# Mutating a nanobody against a Cavenderia fasciculata SAM domain-containing protein

Target, a SAM domain-containing protein from Cavenderia fasciculata: MYNAKTITEIASQSDFKRWSAKQVKEWATKEVQVREEYAQMLLDNDVDGESIAVFTEADFSKCGIVVAPAKKLYLAVQQLLIKQQQQQQQSLSHHSSSSRVNILSKATI

Starting nanobody, numbered sequentially along the chain: QVQLQESGGGLVQAGGSLRLSCAASGSISDDYSVTWYRQAPGKQREWVATMFPNGYTSYASSVEGRFTLSRDNAKNTVYLQMNSLKPEDTAVYYCNLDDDDEDYWGQGTQVTVSS

This is the structural model for those sequences.
Amino acid sequence: MYNAKTITEIASQSDFKRWSAKQVKEWATKEVQVREEYAQMLLDNDVDGESIAVFTEADFSKCGIVVAPAKKLYLAVQQLLIKQQQQQQQSLSHHSSSSRVNILSKATI
Amino acid sequence: QVQLQESGGGLVQAGGSLRLSCAASGSISDDYSVTWYRQAPGKQREWVATMFPNGYTSYASSVEGRFTLSRDNAKNTVYLQMNSLKPEDTAVYYCNLDDDDEDYWGQGTQVTVSS
Repeated sequence: MYNAKTITEIASQSDFKRWSAKQVKEWATKEVQVREEYAQMLLDNDVDGESIAVFTEADFSKCGIVVAPAKKLYLAVQQLLIKQQQQQQQSLSHHSSSSRVNILSKATI
Repeated sequence: QVQLQESGGGLVQAGGSLRLSCAASGSISDDYSVTWYRQAPGKQREWVATMFPNGYTSYASSVEGRFTLSRDNAKNTVYLQMNSLKPEDTAVYYCNLDDDDEDYWGQGTQVTVSS
């Protein structure tokens, strides 16, 4: 049984959906590298991790973010979702590939 | 208030490894990010990697797979393990600690990778 408070478990169970709006802004400026003004619009609209997990590109635009950075943010969230799914599967998988379409890379063998 | 001390830089041959440390002292909240930046002569400062408070780590594409962040909470120290070093990794490496709206910087540590 896993101790939920170890550093290793925290890293393997990190969930961007639990980010605060400040953490979302910081991720947007540092990793996604949108302009500060657009990242600030996320914070001004209280956009937290739960929000970006279900945001469409149009939802980013509703925060006042123009077309290109809105698309960058949307695509970056899709990468967070992929990375999170890969982390969940790495601990258990020795299976040869599967026909599962929703997993692009993966599976540690 | 908060003081940051980088260490672990030096000269290493291509393909080698170094581990940088960013040690924080003073009064900090439990909710901080640590970011490594680097700057080569004549170039703009470049983001390298960030460790977020919740344990999420993020890396620039140029270093992903080669560099790894880790943290020792007892020492308030974040480590950057740099493997498979290339001459392009030569730079002064700076750690930045972002504590709410406060922004603290270390003095930088030189990393030189010879070919």

All structures and outcomes here are computed rather than measured, with each effect coming from a comparison of predicted interfaces.

## Round 1: S58I

The binder's S58, in CDR2, hydrogen-bonds to target E31 and rests against it. Imagine a version that differs only by S58I: how does its predicted affinity compare?

Prediction: Lower than the starting design's, which remains the baseline. The variant has no reliable pose. Isoleucine cannot hydrogen-bond through its side chain, so it probably leaves E31 without a polar partner.

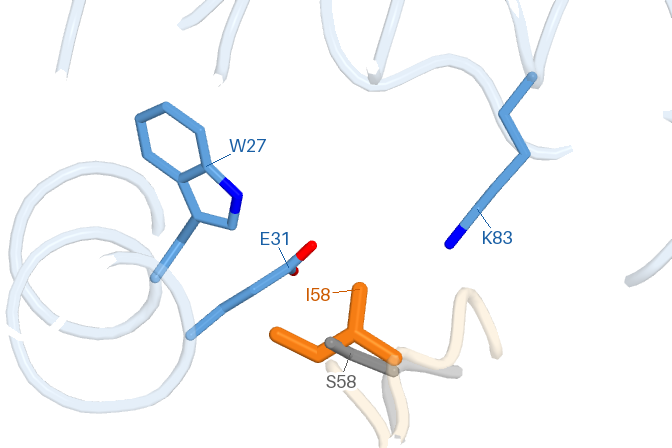
S58I overlaid on the earlier pose near W27, E31 and K83, with the old side chain gray, the new one orange and target residues blue. These views use one predicted model apiece and draw its polar contacts as dashes; the text goes by what most predictions agree on, which may be fewer bonds.

## Round 2: G55N

G55, in CDR2, makes no consistent contact with the target. Which direction does predicted binding move with G55N?

Prediction: Nowhere; it stays about flat, and the baseline keeps glycine. The variant's placement is uncertain, so its contacts cannot explain the result. Asparagine often tolerates backbone shapes that suit glycine, which may be why it costs little.

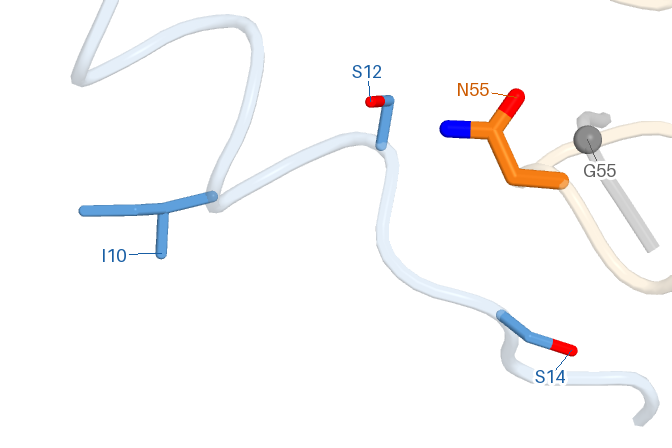
G55N with target I10, S12 and S14.

## Round 3: D100S

D100, in CDR3, forms a salt bridge with target K22. Up, down or flat: how does D100S affect predicted binding?

Prediction: Down, and the baseline stands. No dependable pose emerges. Serine is polar but neutral, so the likely cost is the lost attraction to the lysine.

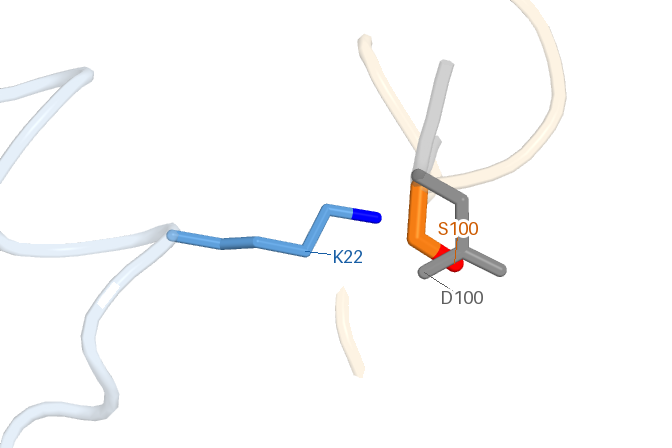
D100S overlaid on the earlier pose, beside target K22.

## Round 4: D100N

Suppose the same aspartate, paired with target K22, undergoes D100N instead. How does the modelled affinity compare with the baseline's?

Prediction: Lower, so D100 stays. The pose is again uncertain. Asparagine keeps nearly the shape of aspartate without the charge, and both neutral replacements suggest that charge is what matters here in the starting design.

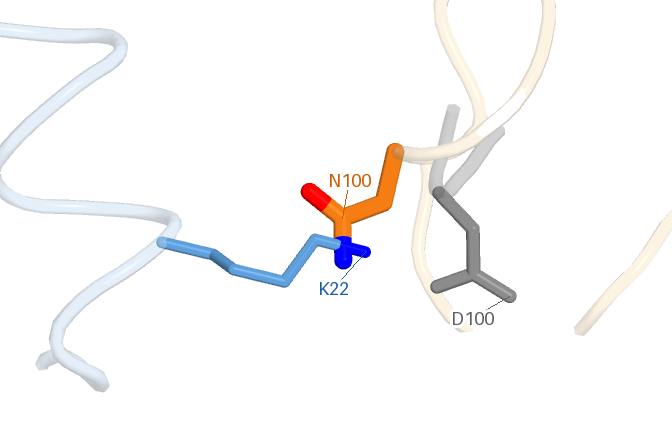
D100N overlaid on the earlier pose, beside target K22.

## Round 5: S58R

The binder's S58 still offers its hydroxyl to target E31. Which way does S58R move predicted binding?

Prediction: Upward, and S58R enters the baseline. R58 forms a salt bridge with E31 and lies against target W19. Arginine probably suits this spot because it combines a positive tip with the reach to meet the indole ring.

The binder also shifts on the target. Its framework Y37 now hydrogen-bonds to the backbone of target K30 and touches Q33, while its Y56 bonds to the backbone of target Q13. Binder F52 loses contact with target W27.

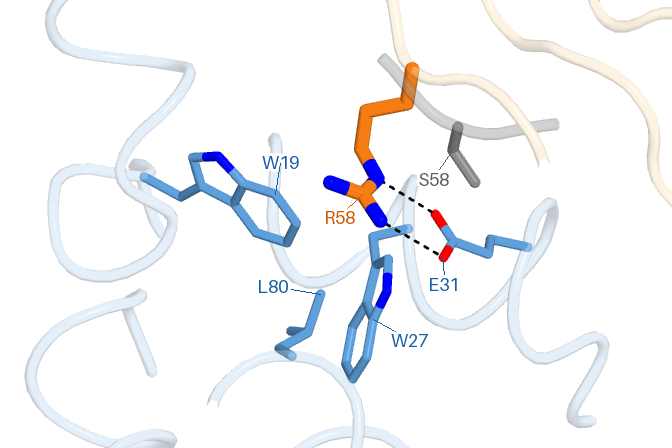
S58R with target W19, W27, E31 and L80.

## Round 6: Y56P

Besides its hydrogen bond to the Q13 backbone, CDR2's Y56 lies against target Q13, S14 and W19. Is predicted binding up, down or flat with Y56P?

Prediction: Down, by a lot, so the baseline keeps Y56. P56 touches only Q13. Binder F52 picks up target W19 and W27, but Y37 loses target Q33. Proline offers neither the broad aromatic face nor the hydroxyl, and it may also distort the loop.

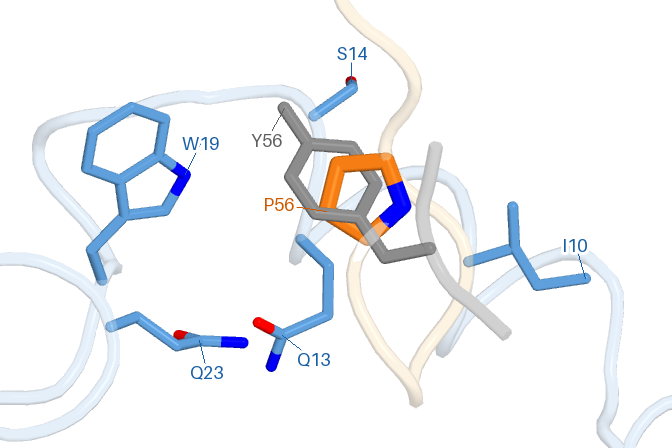
Y56P with target I10, Q13, S14, W19 and Q23.

## Round 7: S33G

S33, in CDR1, hydrogen-bonds to target E26. If a binder differs from the baseline only by S33G, how does its expected affinity compare?

Prediction: Much lower, and the mutation is dropped. The variant cannot be placed with confidence. Glycine removes the hydroxyl and frees the backbone, so a lost bond, a looser loop or both could be responsible.

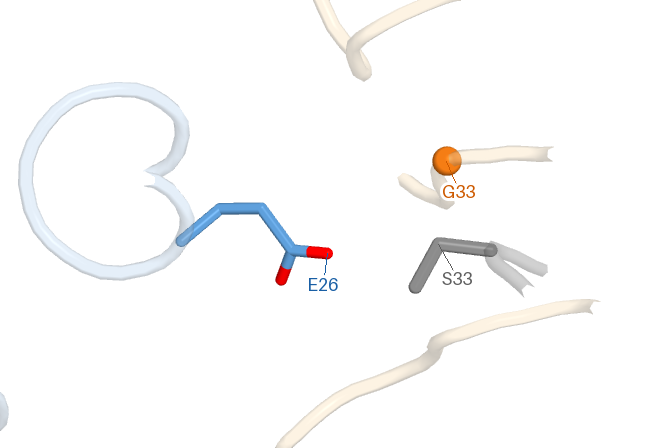
S33G with target E26.

## Round 8: N54T

N54, in CDR2, only grazes target I10, Q13 and Q23. Where does predicted binding go with N54T?

Prediction: Sharply downward, leaving the baseline unchanged. There is no trustworthy pose, and such faint contacts do not explain so large a loss. Threonine branches close to the backbone and may fit this loop less well than asparagine.

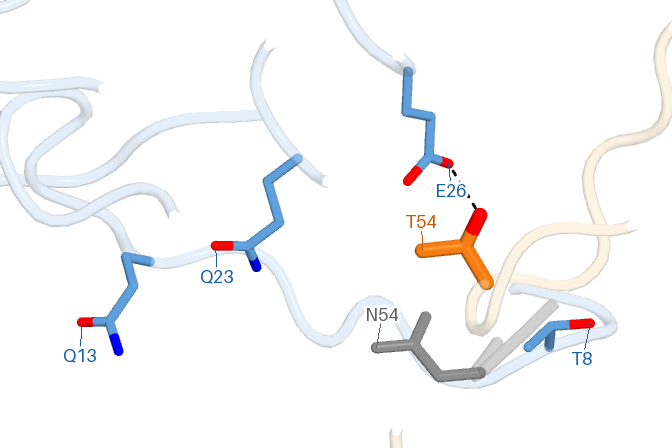
N54T with target T8, Q13, Q23 and E26.

## Round 9: R58D

The binder's R58 pairs with target E31 and leans on W19. Up, down or flat: what does R58D do to modelled binding?

Prediction: Far down, so arginine stays. The model finds no convincing pose. Aspartate would put a negative charge near E31, probably turning attraction into repulsion, and it is likely too short to cover W19.

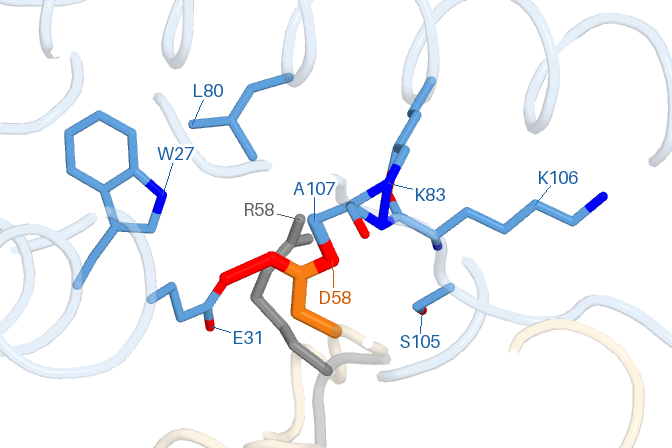
R58D with target residues including W27, E31, L80 and K83.

## Round 10: R58Y

Now imagine R58Y at that same meeting point with target E31 and W19. How does predicted affinity compare?

Prediction: Much lower than the baseline's, and R58 is retained. The pose is unresolved. Tyrosine could in principle stack on a tryptophan, but it is rigid and uncharged. Taken together, the variants at 58 suggest that bulk is not enough and that complementing E31 matters.

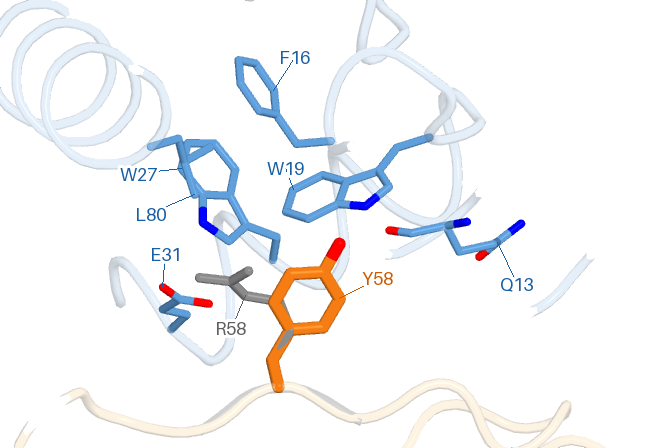
R58Y overlaid on the earlier pose, with target residues including W19, W27 and E31.

## Round 11: D98W

In the current baseline, CDR3's D98 sits against target K30 and forms a salt bridge with it. In which direction does D98W take predicted binding?

Prediction: Steeply downward, so D98 remains. No reliable placement is found. Tryptophan gives up the charge pairing, and its large ring may crowd a space that fits a short acid.

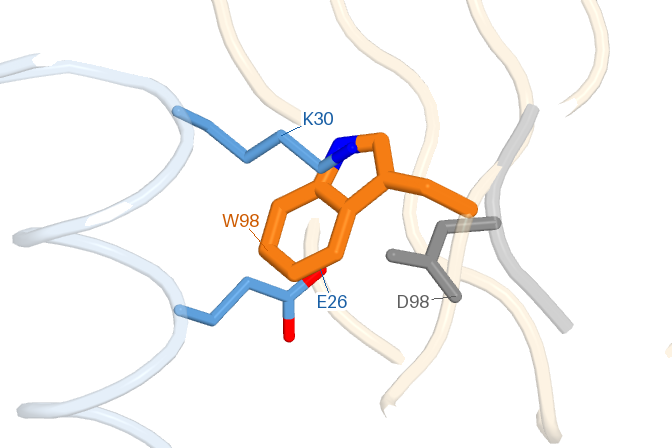
D98W overlaid on the earlier pose, with target E26 and K30.

## Round 12: Y56H

The binder's Y56 spans target Q13, S14 and W19 and bonds to the Q13 backbone. Does Y56H leave predicted binding up, down or flat?

Prediction: Down by a wide margin, and the baseline holds. The variant's pose is uncertain. Histidine is aromatic but smaller and more polar, so, like proline, it probably cannot cover the surface that tyrosine does.

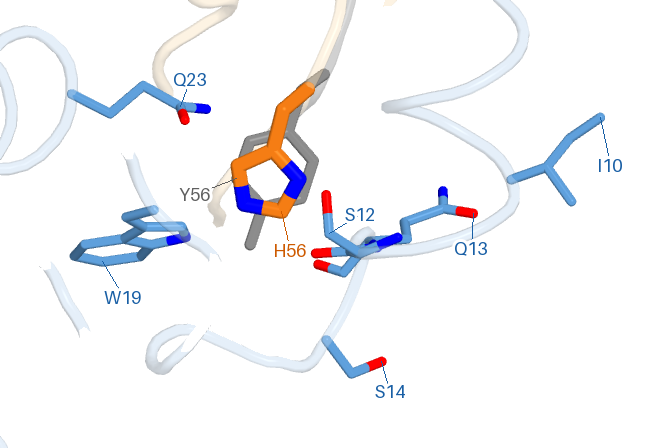
Y56H with target residues including Q13, S14 and W19.

## Round 13: P53S

P53, in CDR2, just brushes target E26. Picture the baseline with P53S as its only change: how does the computed affinity compare?

Prediction: Higher, and P53S joins S58R in the baseline. S53 hydrogen-bonds to E26 through both its side chain and its backbone. Proline has neither a hydroxyl nor a backbone NH, so supplying these donors is the likely benefit.

Elsewhere, binder T35 meets target K30, F52 meets target W19, and N54 bonds to target Q23. The hydrogen bonds from binder S33 to E26 and Y56 to Q13 disappear, as does the salt bridge from D100 to K22, so those pairings appear replaceable.

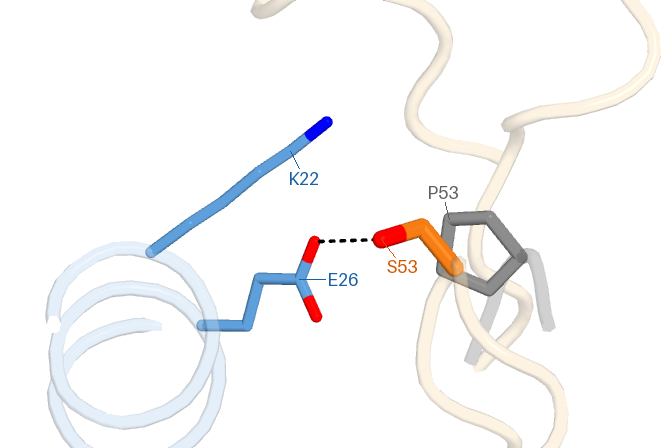
P53S with target K22 and E26.

## Round 14: S53D

The binder's new S53 donates hydrogen bonds to target E26. Which way does predicted binding move with S53D?

Prediction: Downward, so serine is kept. D53 forms a salt bridge with target K22 instead, and the pose shifts. Binder T35, F52 and N54 all lose the contacts they have just gained. An acid is probably a poor neighbor for E26, and the new charge pair does not appear to make up the difference.

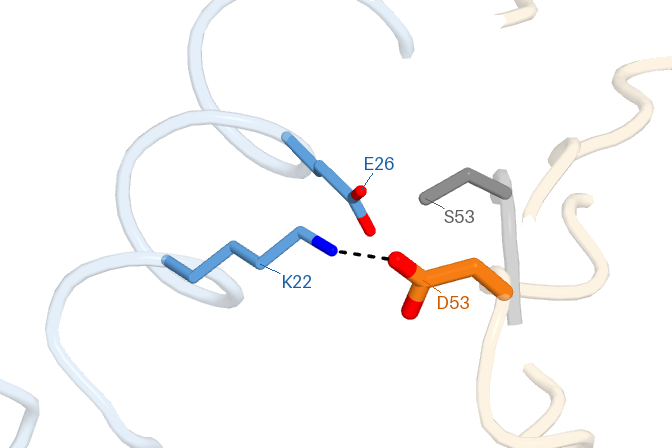
S53D with target K22 and E26.

## Round 15: F52L

F52, in CDR2, nestles against target W19, Q23 and W27. Up, down or flat: how does F52L affect predicted binding?

Prediction: Down heavily, and the baseline keeps F52. No well-defined pose results. Leucine is hydrophobic too, but its shorter, forked side chain may be unable to reach both tryptophans.

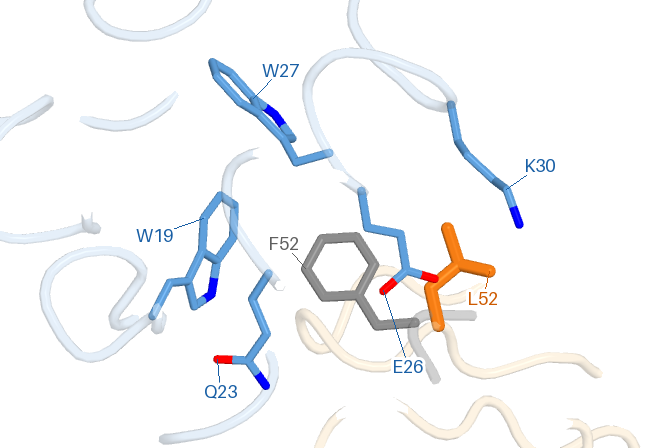
F52L with target W19, Q23, E26, W27 and K30.

## Round 16: F52M

Consider F52M at the same position, facing target W19, Q23 and W27. How does its expected affinity compare with the baseline's?

Prediction: Higher, and F52M is carried forward with S58R and P53S. M52 touches the same target residues, so the contacts alone do not explain the gain. Methionine is longer than leucine and more flexible than phenylalanine, which may let it settle more closely against the tryptophans.

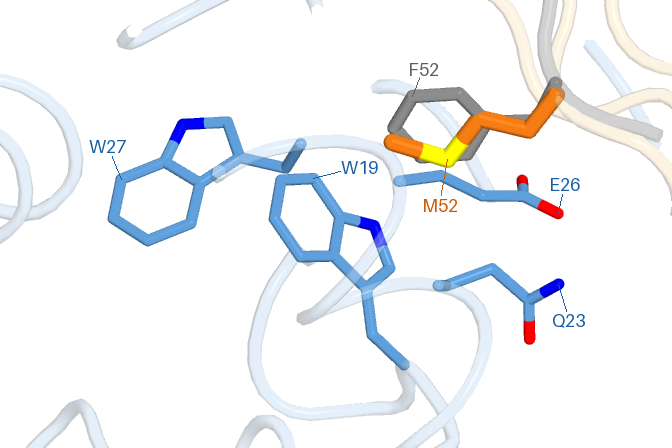
F52M with target W19, Q23, E26 and W27.

## Round 17: G55T

The binder's G55 still has no lasting contact with the target. Which direction does modelled binding take with G55T?

Prediction: Strongly downward, so glycine stays. T55 only skims target Q23. Binder M52 leaves target W19 and W27 for E26, and T35 loses target K30. Binder S33 regains its bond to E26, but D98 now sits near that like charge. Branched threonine may strain a turn that accepts glycine or asparagine, although asparagine was tried on an earlier baseline.

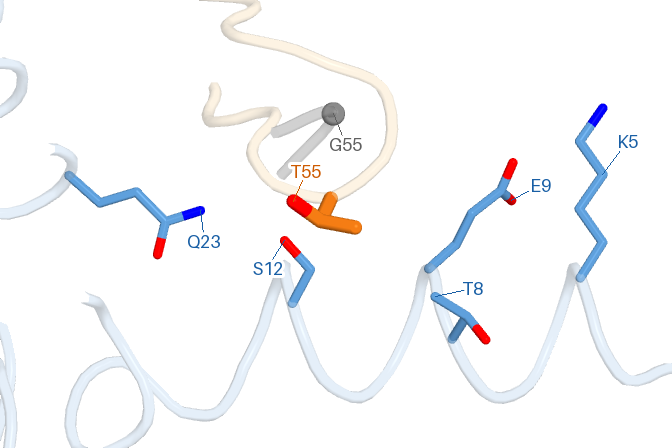
G55T with target K5, T8, E9, S12 and Q23.

## Round 18: Y59G

Y59, in CDR2, has no regular partner on the target. Is predicted binding up, down or flat with Y59G?

Prediction: Far down, and the baseline is unchanged. G59 makes no consistent contact either, yet the pose shifts. Direct contacts do not account for the loss; tyrosine may brace the strand that carries the neighboring R58.

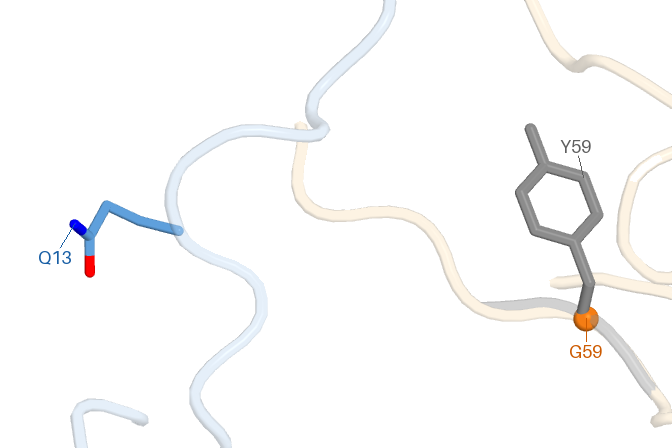
Y59G with target Q13.

## The best design

The design from round 16 carries F52M, P53S and S58R. It is predicted to bind far better than the starting nanobody, with a confidently modelled interface.

Its sequence: QVQLQESGGGLVQAGGSLRLSCAASGSISDDYSVTWYRQAPGKQREWVATMMSNGYTRYASSVEGRFTLSRDNAKNTVYLQMNSLKPEDTAVYYCNLDDDDEDYWGQGTQVTVSS

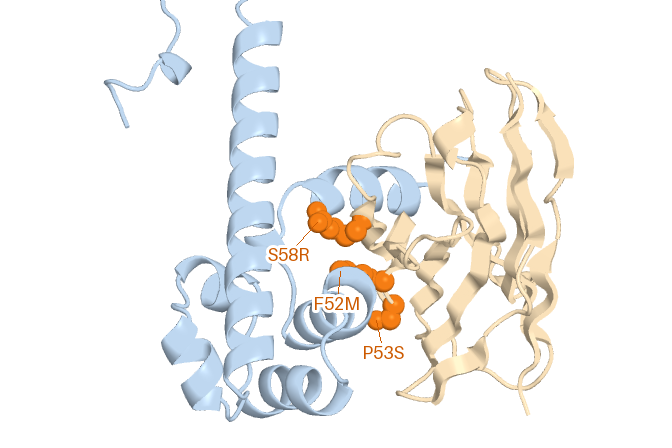
The final complex, with the target pale blue, the binder pale orange and the side chains that differ from the start as orange spheres.

## What does this target want from a binder?

The predictions favor a CDR2 that covers the target's tryptophans and complements the nearby glutamates. Position 58 does best with arginine, reaching both W19 and E31. Position 53 favors a small hydrogen-bond donor, serine, for E26 and Q23. Position 52 favors long, flexible methionine against W19 and W27, and position 56 needs tyrosine's broad ring on W19.

Around this core, the model pairs binder acids with target lysines: D98 and D103 with K30, D31 with K22, D101 with K25, and E64 with K83. Framework Y37 and W47 add contact around target K30, E31 and Q33. Of these supporting residues, only D98 is tested by mutation.

The predictions argue against acids facing E26 or E31, isoleucine or tyrosine at 58, leucine at 52, smaller rings at 56 and tryptophan at 98. They also favor keeping S33, N54 and Y59 and avoiding threonine at 55, since residues with little direct contact may still hold the binding loops in shape.